User: What surface of arsenate reductase does this minibinder cover?

Target: MAVITYWHNPRCSKSRAGLALLEEHGAEVVVRRYLEDAPAVAELRAVLVLLGCAPIEMMRPCEPQFKALGLGRESAAEDLLAAMVAHPILIERPIAIGAARAVIGRPPEAVLGVL

Starting binder: GEEEKYDKIERIFESLIDYIFQHIPDLDAYGAYDEFDKLIEKLKKGKDKKNIIKEFKEILIKNTKNEEKKKFLKKIFKDKWFKENLQEIKEILN

Structure prediction before any mutation:
């Protein structure tokens, strides 16, 4: 039995849908309200390893803070990580985090990939 | 592609909604995301391109019950940042 950590934005329909799917499949889910309880840089690095992606791939470049910070897709990984720590709205949602892998729930059904 | 265009627009609208919640923390507008999904589906069918911004604002107002918060929301619609992001949606739709 694996406990899934779920980075949740309850206002987002995709985040709600992914959580419901995990619960429907009997997963034990620990909800992280990451906008109010921001991840530290070490947590982001760990999640990136489980996602198997570069920092930019777990971000929302459409957010105004991304441009305001002078960031681009070519920004150094350390700058992108620092931005997500300081401005968690920049983190893509939802993210389901299991023991061996993590997935971004877009579409929401993708969250089942952590099971 | 067209799928990427609508995904981009959808994310911008999500960011606009998040911006609103940051400025009105007690706003009870969770239904706005669900209604926004329906608006995006209409857009994909080639409907409401000219009205997308108006309809987006109407969804937010409709889902805001408190009259004082509704007034504050209308003030946010006039915010420079908010208007610039709405303009970006228009540009993507061109």
């Amino acid at each position: 039995m694996a406990v899934i950590t779920y980075w949740h934005n309850p206002r987002c329909s995709k985040s709600r849908a992914g959580l419901a799917l995990l619960e429907e499949h009997g997963a034990e889910v620990v909800v992280r309200r990451y906008l109010e309880d921001a991840p530290a840089v070490a947590e982001l690095r760990a999640v990136l390893v489980l996602l198997g992606c570069a920092p930019i791939e777990m971000m929302r470049p459409c957010e105004p803070q991304f441009k305001a910070l002078g960031l681009g897709r070519e920004s150094a990984a350390e700058d992108l990580l620092a931005a997500m720590v300081a401005h968690p709205i920049l983190i893509e949602r939802p993210i389901a985090i299991g023991a061996a892998r993590a997935v971004i729930g877009r579409p929401p059904e993708a969250v089942l990939g952590v099971l | 592609g067209e799928e990427e265009k609508y995904d981009k627009i959808e994310r911008i609208f999500e960011s606009l909604i998040d911006y609103i919640f940051q400025h009105i923390p007690d706003l009870d507008a969770y239904g706005a995301y669900d209604e926004f999904d329906k608006l995006i589906e209409k857009l994909k069918k080639g409907k409401d391109k000219k009205n997308i911004i108006k309809e987006f604002k109407e969804i937010l107002i409709k889902n805001t019950k408190n009259e004082e918060k509704k007034k504050f929301l209308k003030k946010i619609f006039k915010d420079k940042w908010f208007k610039e992001n709405l303009q970006e949606i228009k540009e993507i739709l061109n």

Expert: It covers a largely positive patch of loops and helices, including target Arg11, Lys14, Arg16, Arg60, Arg93 and Arg106, alongside acidic Glu63 and Glu92 and nonpolar Pro64 and Ile89. Binder helices 1 and 2 supply most contacts. All structures and binding effects here are computed predictions, not measurements. Each candidate makes substitutions in the parent, the best binder so far.

User: Should I prioritize Glu14Lys with Asp34Pro?

Expert: No, predicted binding falls sharply. In the parent, Glu14 forms salt bridges with target Arg60 and Arg106, and Asp34 with target Arg16. The candidate has no reliable placement. Charge repulsion and proline distorting helix 2 could both contribute.

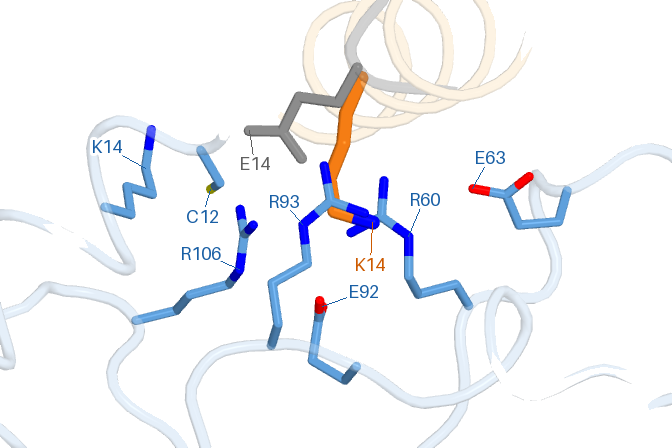
Glu14Lys overlaid on the parent's pose near target Arg60 and Arg106, with the old side chain gray, the new orange and target residues blue. Dashes in these pictures mark polar contacts in a single prediction; the text goes by what most predictions agree on, which may be fewer bonds.

User: Would Arg11Tyr with Glu14Lys help or hurt?

Expert: Hurt, badly, in the prediction. Binder Arg11, on helix 1, normally pairs with target Glu92 and hydrogen-bonds to target Arg60 through a backbone contact. No convincing complex emerges, perhaps because both substituted positions give up salt bridges.

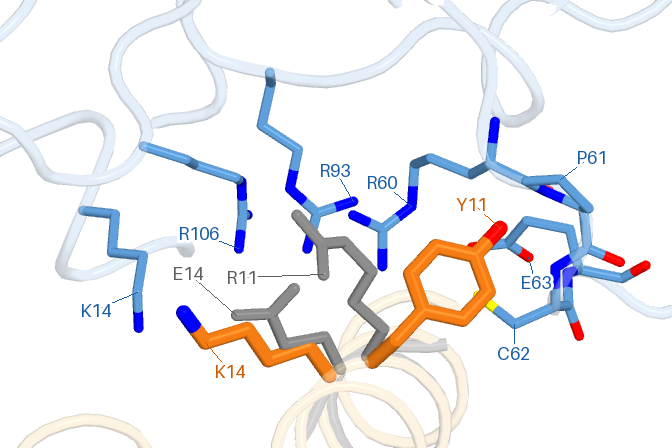
Arg11Tyr and Glu14Lys overlaid on the parent's pose near target Arg60 and Arg106.

User: What's the verdict on Glu14Asp with Gln22Arg?

Expert: Unfavourable, with much weaker predicted binding and uncertain docking. Aspartate keeps the charge but may not reach the target's arginines. Binder Gln22 only grazes target Ile89, yet arginine there adds charge near a positive surface, so either substitution could be responsible.

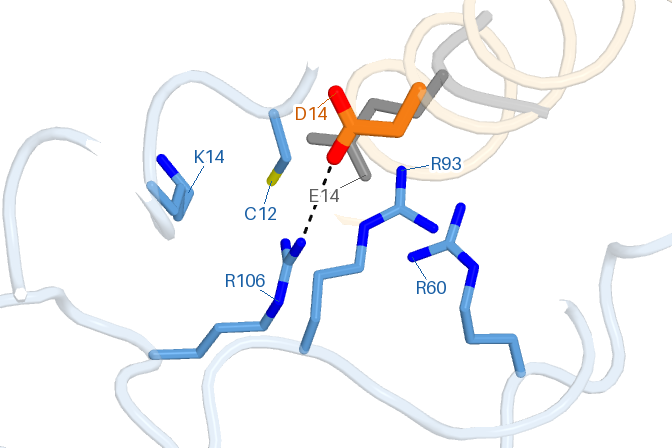
Glu14Asp with target Arg60 and Arg106.

User: Briefly, what is the expected effect of Asp18Arg?

Expert: It is expected to diminish binding greatly. Binder Asp18, on helix 1, pairs with target Arg93 and rests against Ile89, although target Glu63 is close. The candidate cannot be placed reliably, suggesting that the neighbouring positive charge matters more than the negative, or that arginine is too bulky.

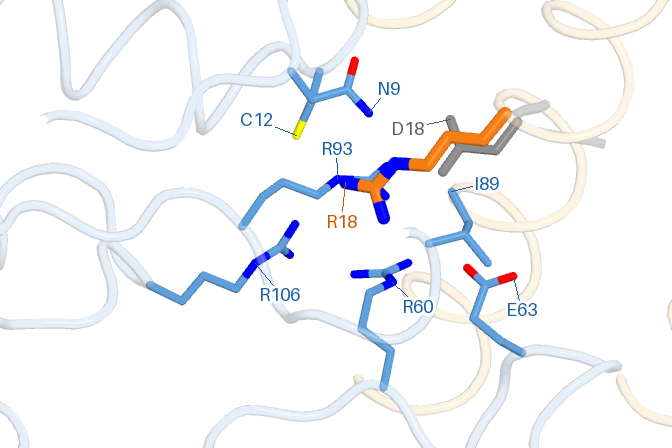
Asp18Arg overlaid on the parent's pose near target Glu63, Ile89 and Arg93.

User: Summarise the binding consequence of Phe21Tyr.

Expert: Greatly enhanced predicted binding, making this the parent. Either ring on helix 1 lies against target Arg11. Elsewhere, binder Ala29 now touches that arginine, and binder Tyr30 reaches target Pro10 and Arg16. The added hydroxyl has no evident hydrogen bond to the target, so it may help by settling helix 2 into place.

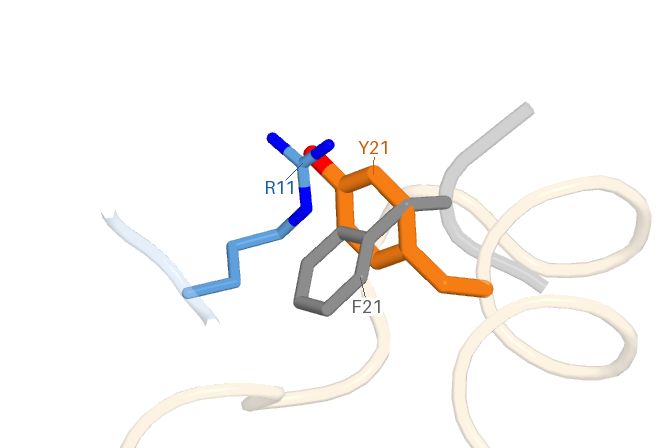
Phe21Tyr with target Arg11.

User: True or false: Asp34Trp with Asp37His alters binding.

Expert: True; it is predicted to bind far less tightly. The parent's Asp34 pairs with target Arg16, and its Asp37 hydrogen-bonds to target Ser13. Rings may fit poorly where these small acids sit, but the candidate's position is too uncertain to tell.

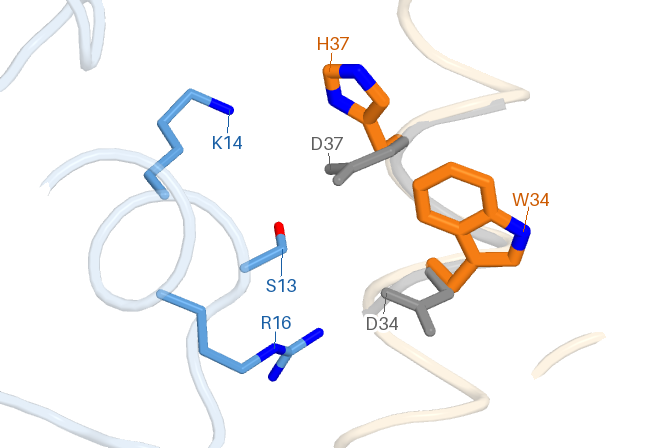
Asp34Trp and Asp37His overlaid on the parent's pose near target Ser13 and Arg16.

User: Should I prioritize Asp18Val with Tyr21Glu?

Expert: No, modelled binding drops steeply, with no dependable arrangement. Valine cannot form the salt bridge to target Arg93, and glutamate removes the ring against target Arg11. Their effects cannot be separated.

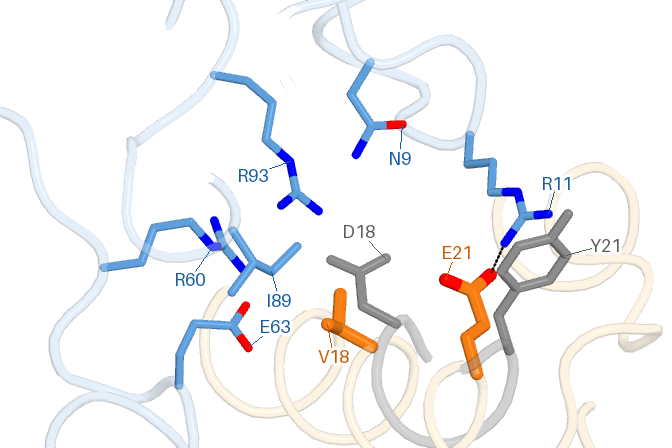
Asp18Val and Tyr21Glu with target Arg11 and Arg93.

User: Would Tyr30Gln help or hurt?

Expert: Neither, really, by the prediction. Binder Tyr30 lies against target Pro10, Arg11 and Arg16. Glutamine keeps the Arg16 contact and hydrogen-bonds to the Pro10 backbone, which may compensate for the missing ring.

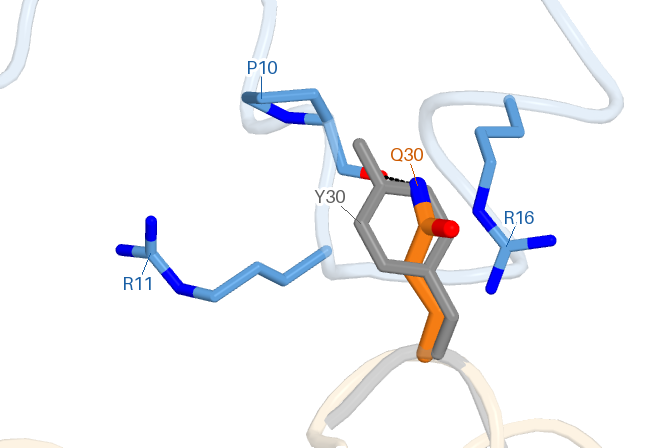
Tyr30Gln with target Pro10, Arg11 and Arg16.

User: What's the verdict on Asp18Tyr with Tyr33Ser?

Expert: Unfavourable, with far weaker computed binding. Binder Tyr33, on helix 2, covers target Arg11, Cys12 and Ser13 and hydrogen-bonds to Arg93. The candidate finds no clear fit, possibly because target Arg93 loses both its aspartate and tyrosine partners.

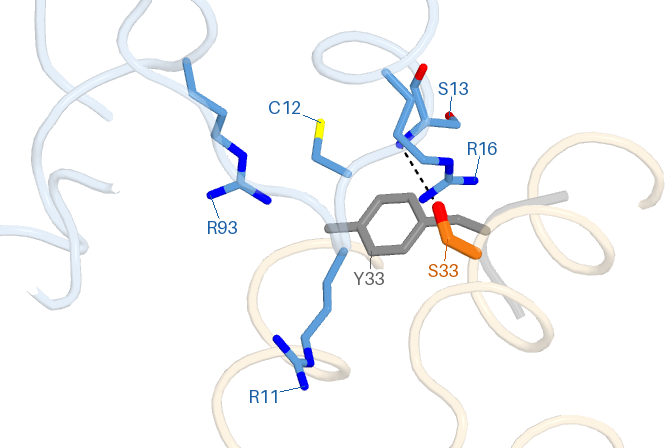
Tyr33Ser with target Arg11, Cys12, Ser13 and Arg93.

User: In short, what should I expect from Ser15Ala with Glu67Lys?

Expert: Essentially no effect on predicted binding. Binder Ser15, on helix 1, hydrogen-bonds to target Glu63; alanine instead nestles against target Cys62 and Glu63. Binder position 67, on helix 4, makes no lasting target contact with either side chain. Neither substitution is kept.

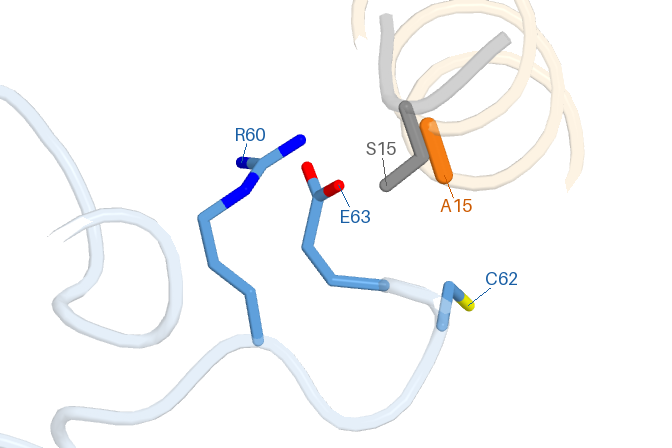
Ser15Ala with target Cys62 and Glu63.

User: Summarise the consequence of Glu10Gln with Ile12Leu.

Expert: Reduced predicted binding. On helix 1, glutamine still touches target Lys14 but loses glutamate's salt bridge. Leucine sits against target Cys62, which isoleucine only brushes. The lost charge pairing plausibly outweighs that packing, though neither substitution is tested alone.

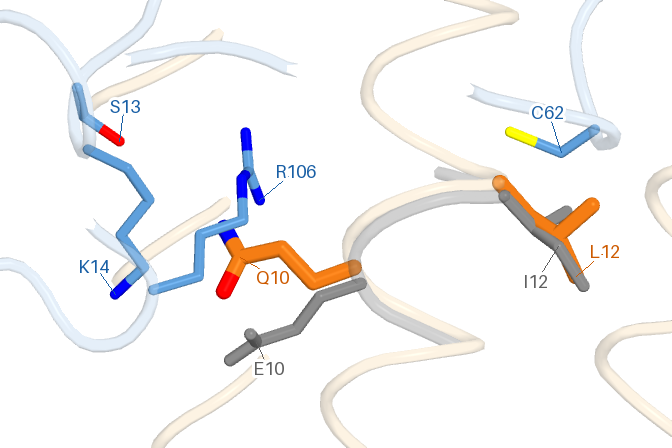
Glu10Gln and Ile12Leu with target Lys14 and Cys62.

User: True or false: Ser15Ala alone alters binding.

Expert: False; predicted binding is roughly equal, and the parent stays. Packing against target Cys62 and Glu63 again replaces the hydrogen bond. Target Arg60 gains a salt bridge with binder Asp18 and loses its backbone hydrogen bond with binder Arg11, so the exchanges may cancel.

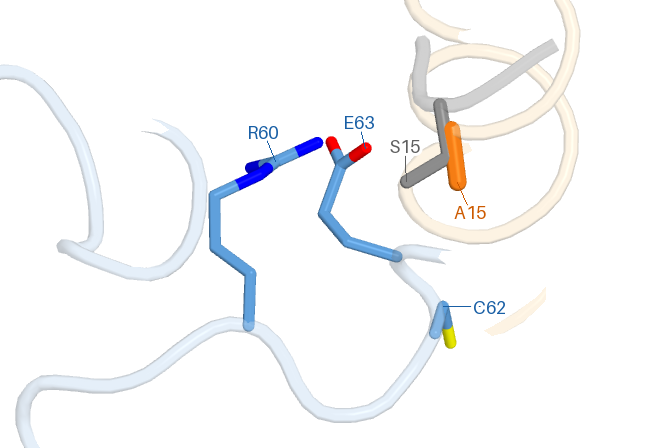
Ser15Ala with target Arg60, Cys62 and Glu63.

User: Should I prioritize Tyr33Glu?

Expert: No, predicted binding falls. Glutamate hydrogen-bonds to the backbone of target Ser13, and binder Asp37 gains a salt bridge with target Lys14. These apparently cannot replace tyrosine's broad packing and its hydrogen bond to target Arg93, even on a positive surface.

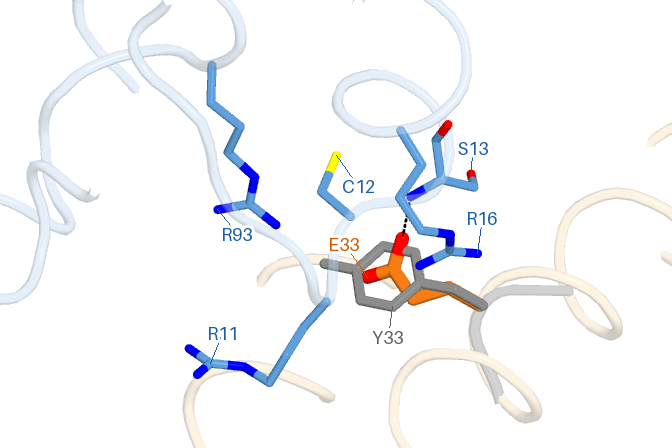
Tyr33Glu with target Arg11, Ser13 and Arg93.

User: Would Glu14Tyr with Asp34Gln help or hurt?

Expert: Hurt, severely, according to the prediction, which yields no trustworthy complex. Both replacements are neutral, so the likely cost is the combined loss of salt bridges to target Arg60, Arg106 and Arg16.

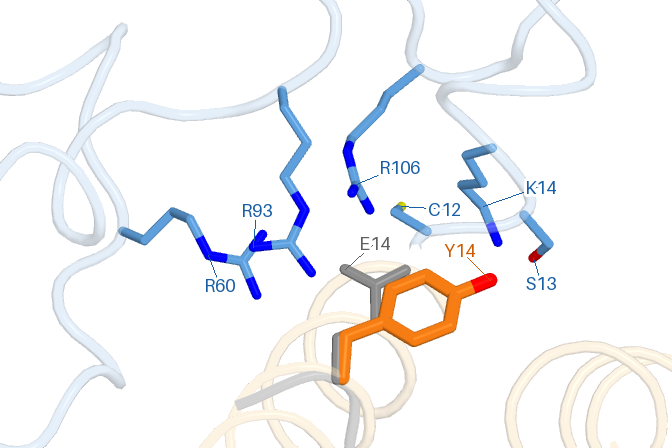
Glu14Tyr overlaid on the parent's pose near target Arg60 and Arg106.

User: What's the verdict on Tyr30Glu with Asn85Met?

Expert: Favourable: predicted binding improves, and both substitutions enter the parent. Binder Glu30 loses contact with target Pro10 but stays against Arg11 and Arg16, where negative charge may help even without a salt bridge. Binder position 85, on helix 5, only skims target Cys62 before and after.

Elsewhere, binder Asp18 pairs with target Arg60, binder Tyr19 meets target Pro64, and binder Trp81 hydrogen-bonds to the target's Cys62 backbone. Binder Arg11 loses its backbone hydrogen bond with target Arg60. Neither substitution can take sole credit.

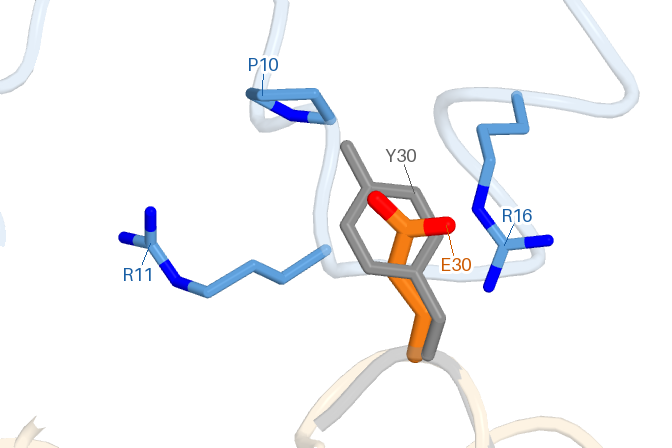
Tyr30Glu with target Pro10, Arg11 and Arg16.

User: Briefly, what is the expected effect of Ser15Ala with Leu16Met?

Expert: Binding is expected to stay about the same, so neither is kept. This parent's Ser15 hydrogen-bonds to target Arg60 and Glu63, which alanine scarcely reaches. Binder position 16 has no consistent target contact either way. Salt bridges from binder Glu14 to target Lys14 and binder Asp18 to target Arg60 disappear, while binder Arg11 regains its hydrogen bond. The contacts don't explain why the losses cost so little.

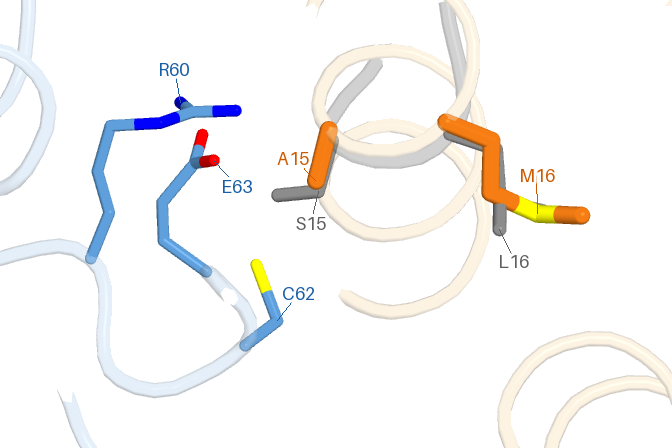
Ser15Ala and Leu16Met with target Arg60, Cys62 and Glu63.

User: Summarise the consequence of Ser15Phe with Ala29Thr.

Expert: Greatly reduced predicted binding. Phenylalanine trades serine's hydrogen bonds for contact with target Glu63 and Pro64, while threonine, like alanine, touches target Arg11. Binder Tyr19 leaves target Pro64, and binder Trp81 loses its bond to target Cys62. The large ring may displace these neighbours, though threonine could contribute.

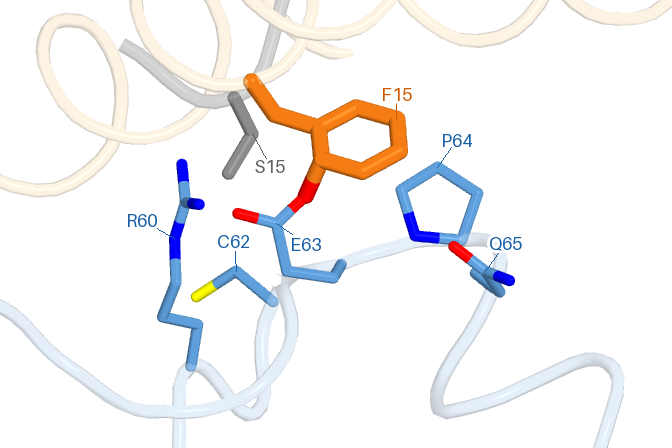
Ser15Phe with target Arg60, Glu63 and Pro64.

User: Which design comes out best?

Expert: The one carrying Phe21Tyr, Tyr30Glu and Asn85Met, with a confidently modelled interface and far better predicted binding than the start.

Final binder: GEEEKYDKIERIFESLIDYIYQHIPDLDAEGAYDEFDKLIEKLKKGKDKKNIIKEFKEILIKNTKNEEKKKFLKKIFKDKWFKEMLQEIKEILN

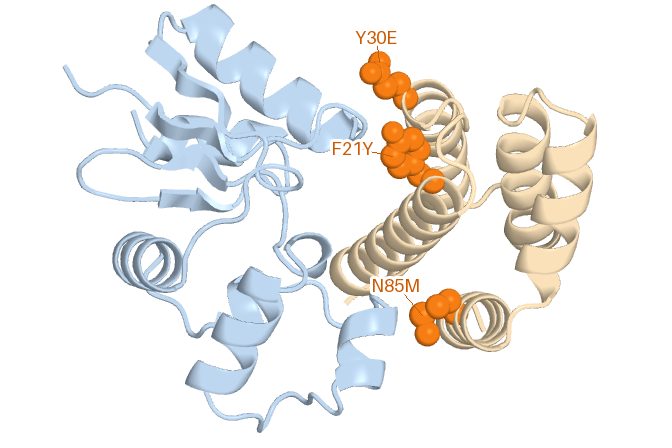
The final complex, target pale blue and binder pale orange, with Phe21Tyr, Tyr30Glu and Asn85Met as orange spheres.

User: What does this target want from a binder?

Expert: The predictions favour acids facing its positive residues: binder Glu10 at target Lys14, Glu14 at target Lys14 and Arg106, Asp18 at target Arg60 and Arg93, and Asp34 at target Arg16. Of these, only Asp18 is substituted on its own.

They also favour tyrosines at binder positions 21 and 33 against target Arg11, and binder Glu30 together with Met85. Binder Tyr19 and Trp81 cover target Pro64, while binder position 15 suits a small serine or alanine.

They disfavour neutralising or reversing those salt-bridging acids, removing the rings at 21 and 33, and probably adding bulk at 15.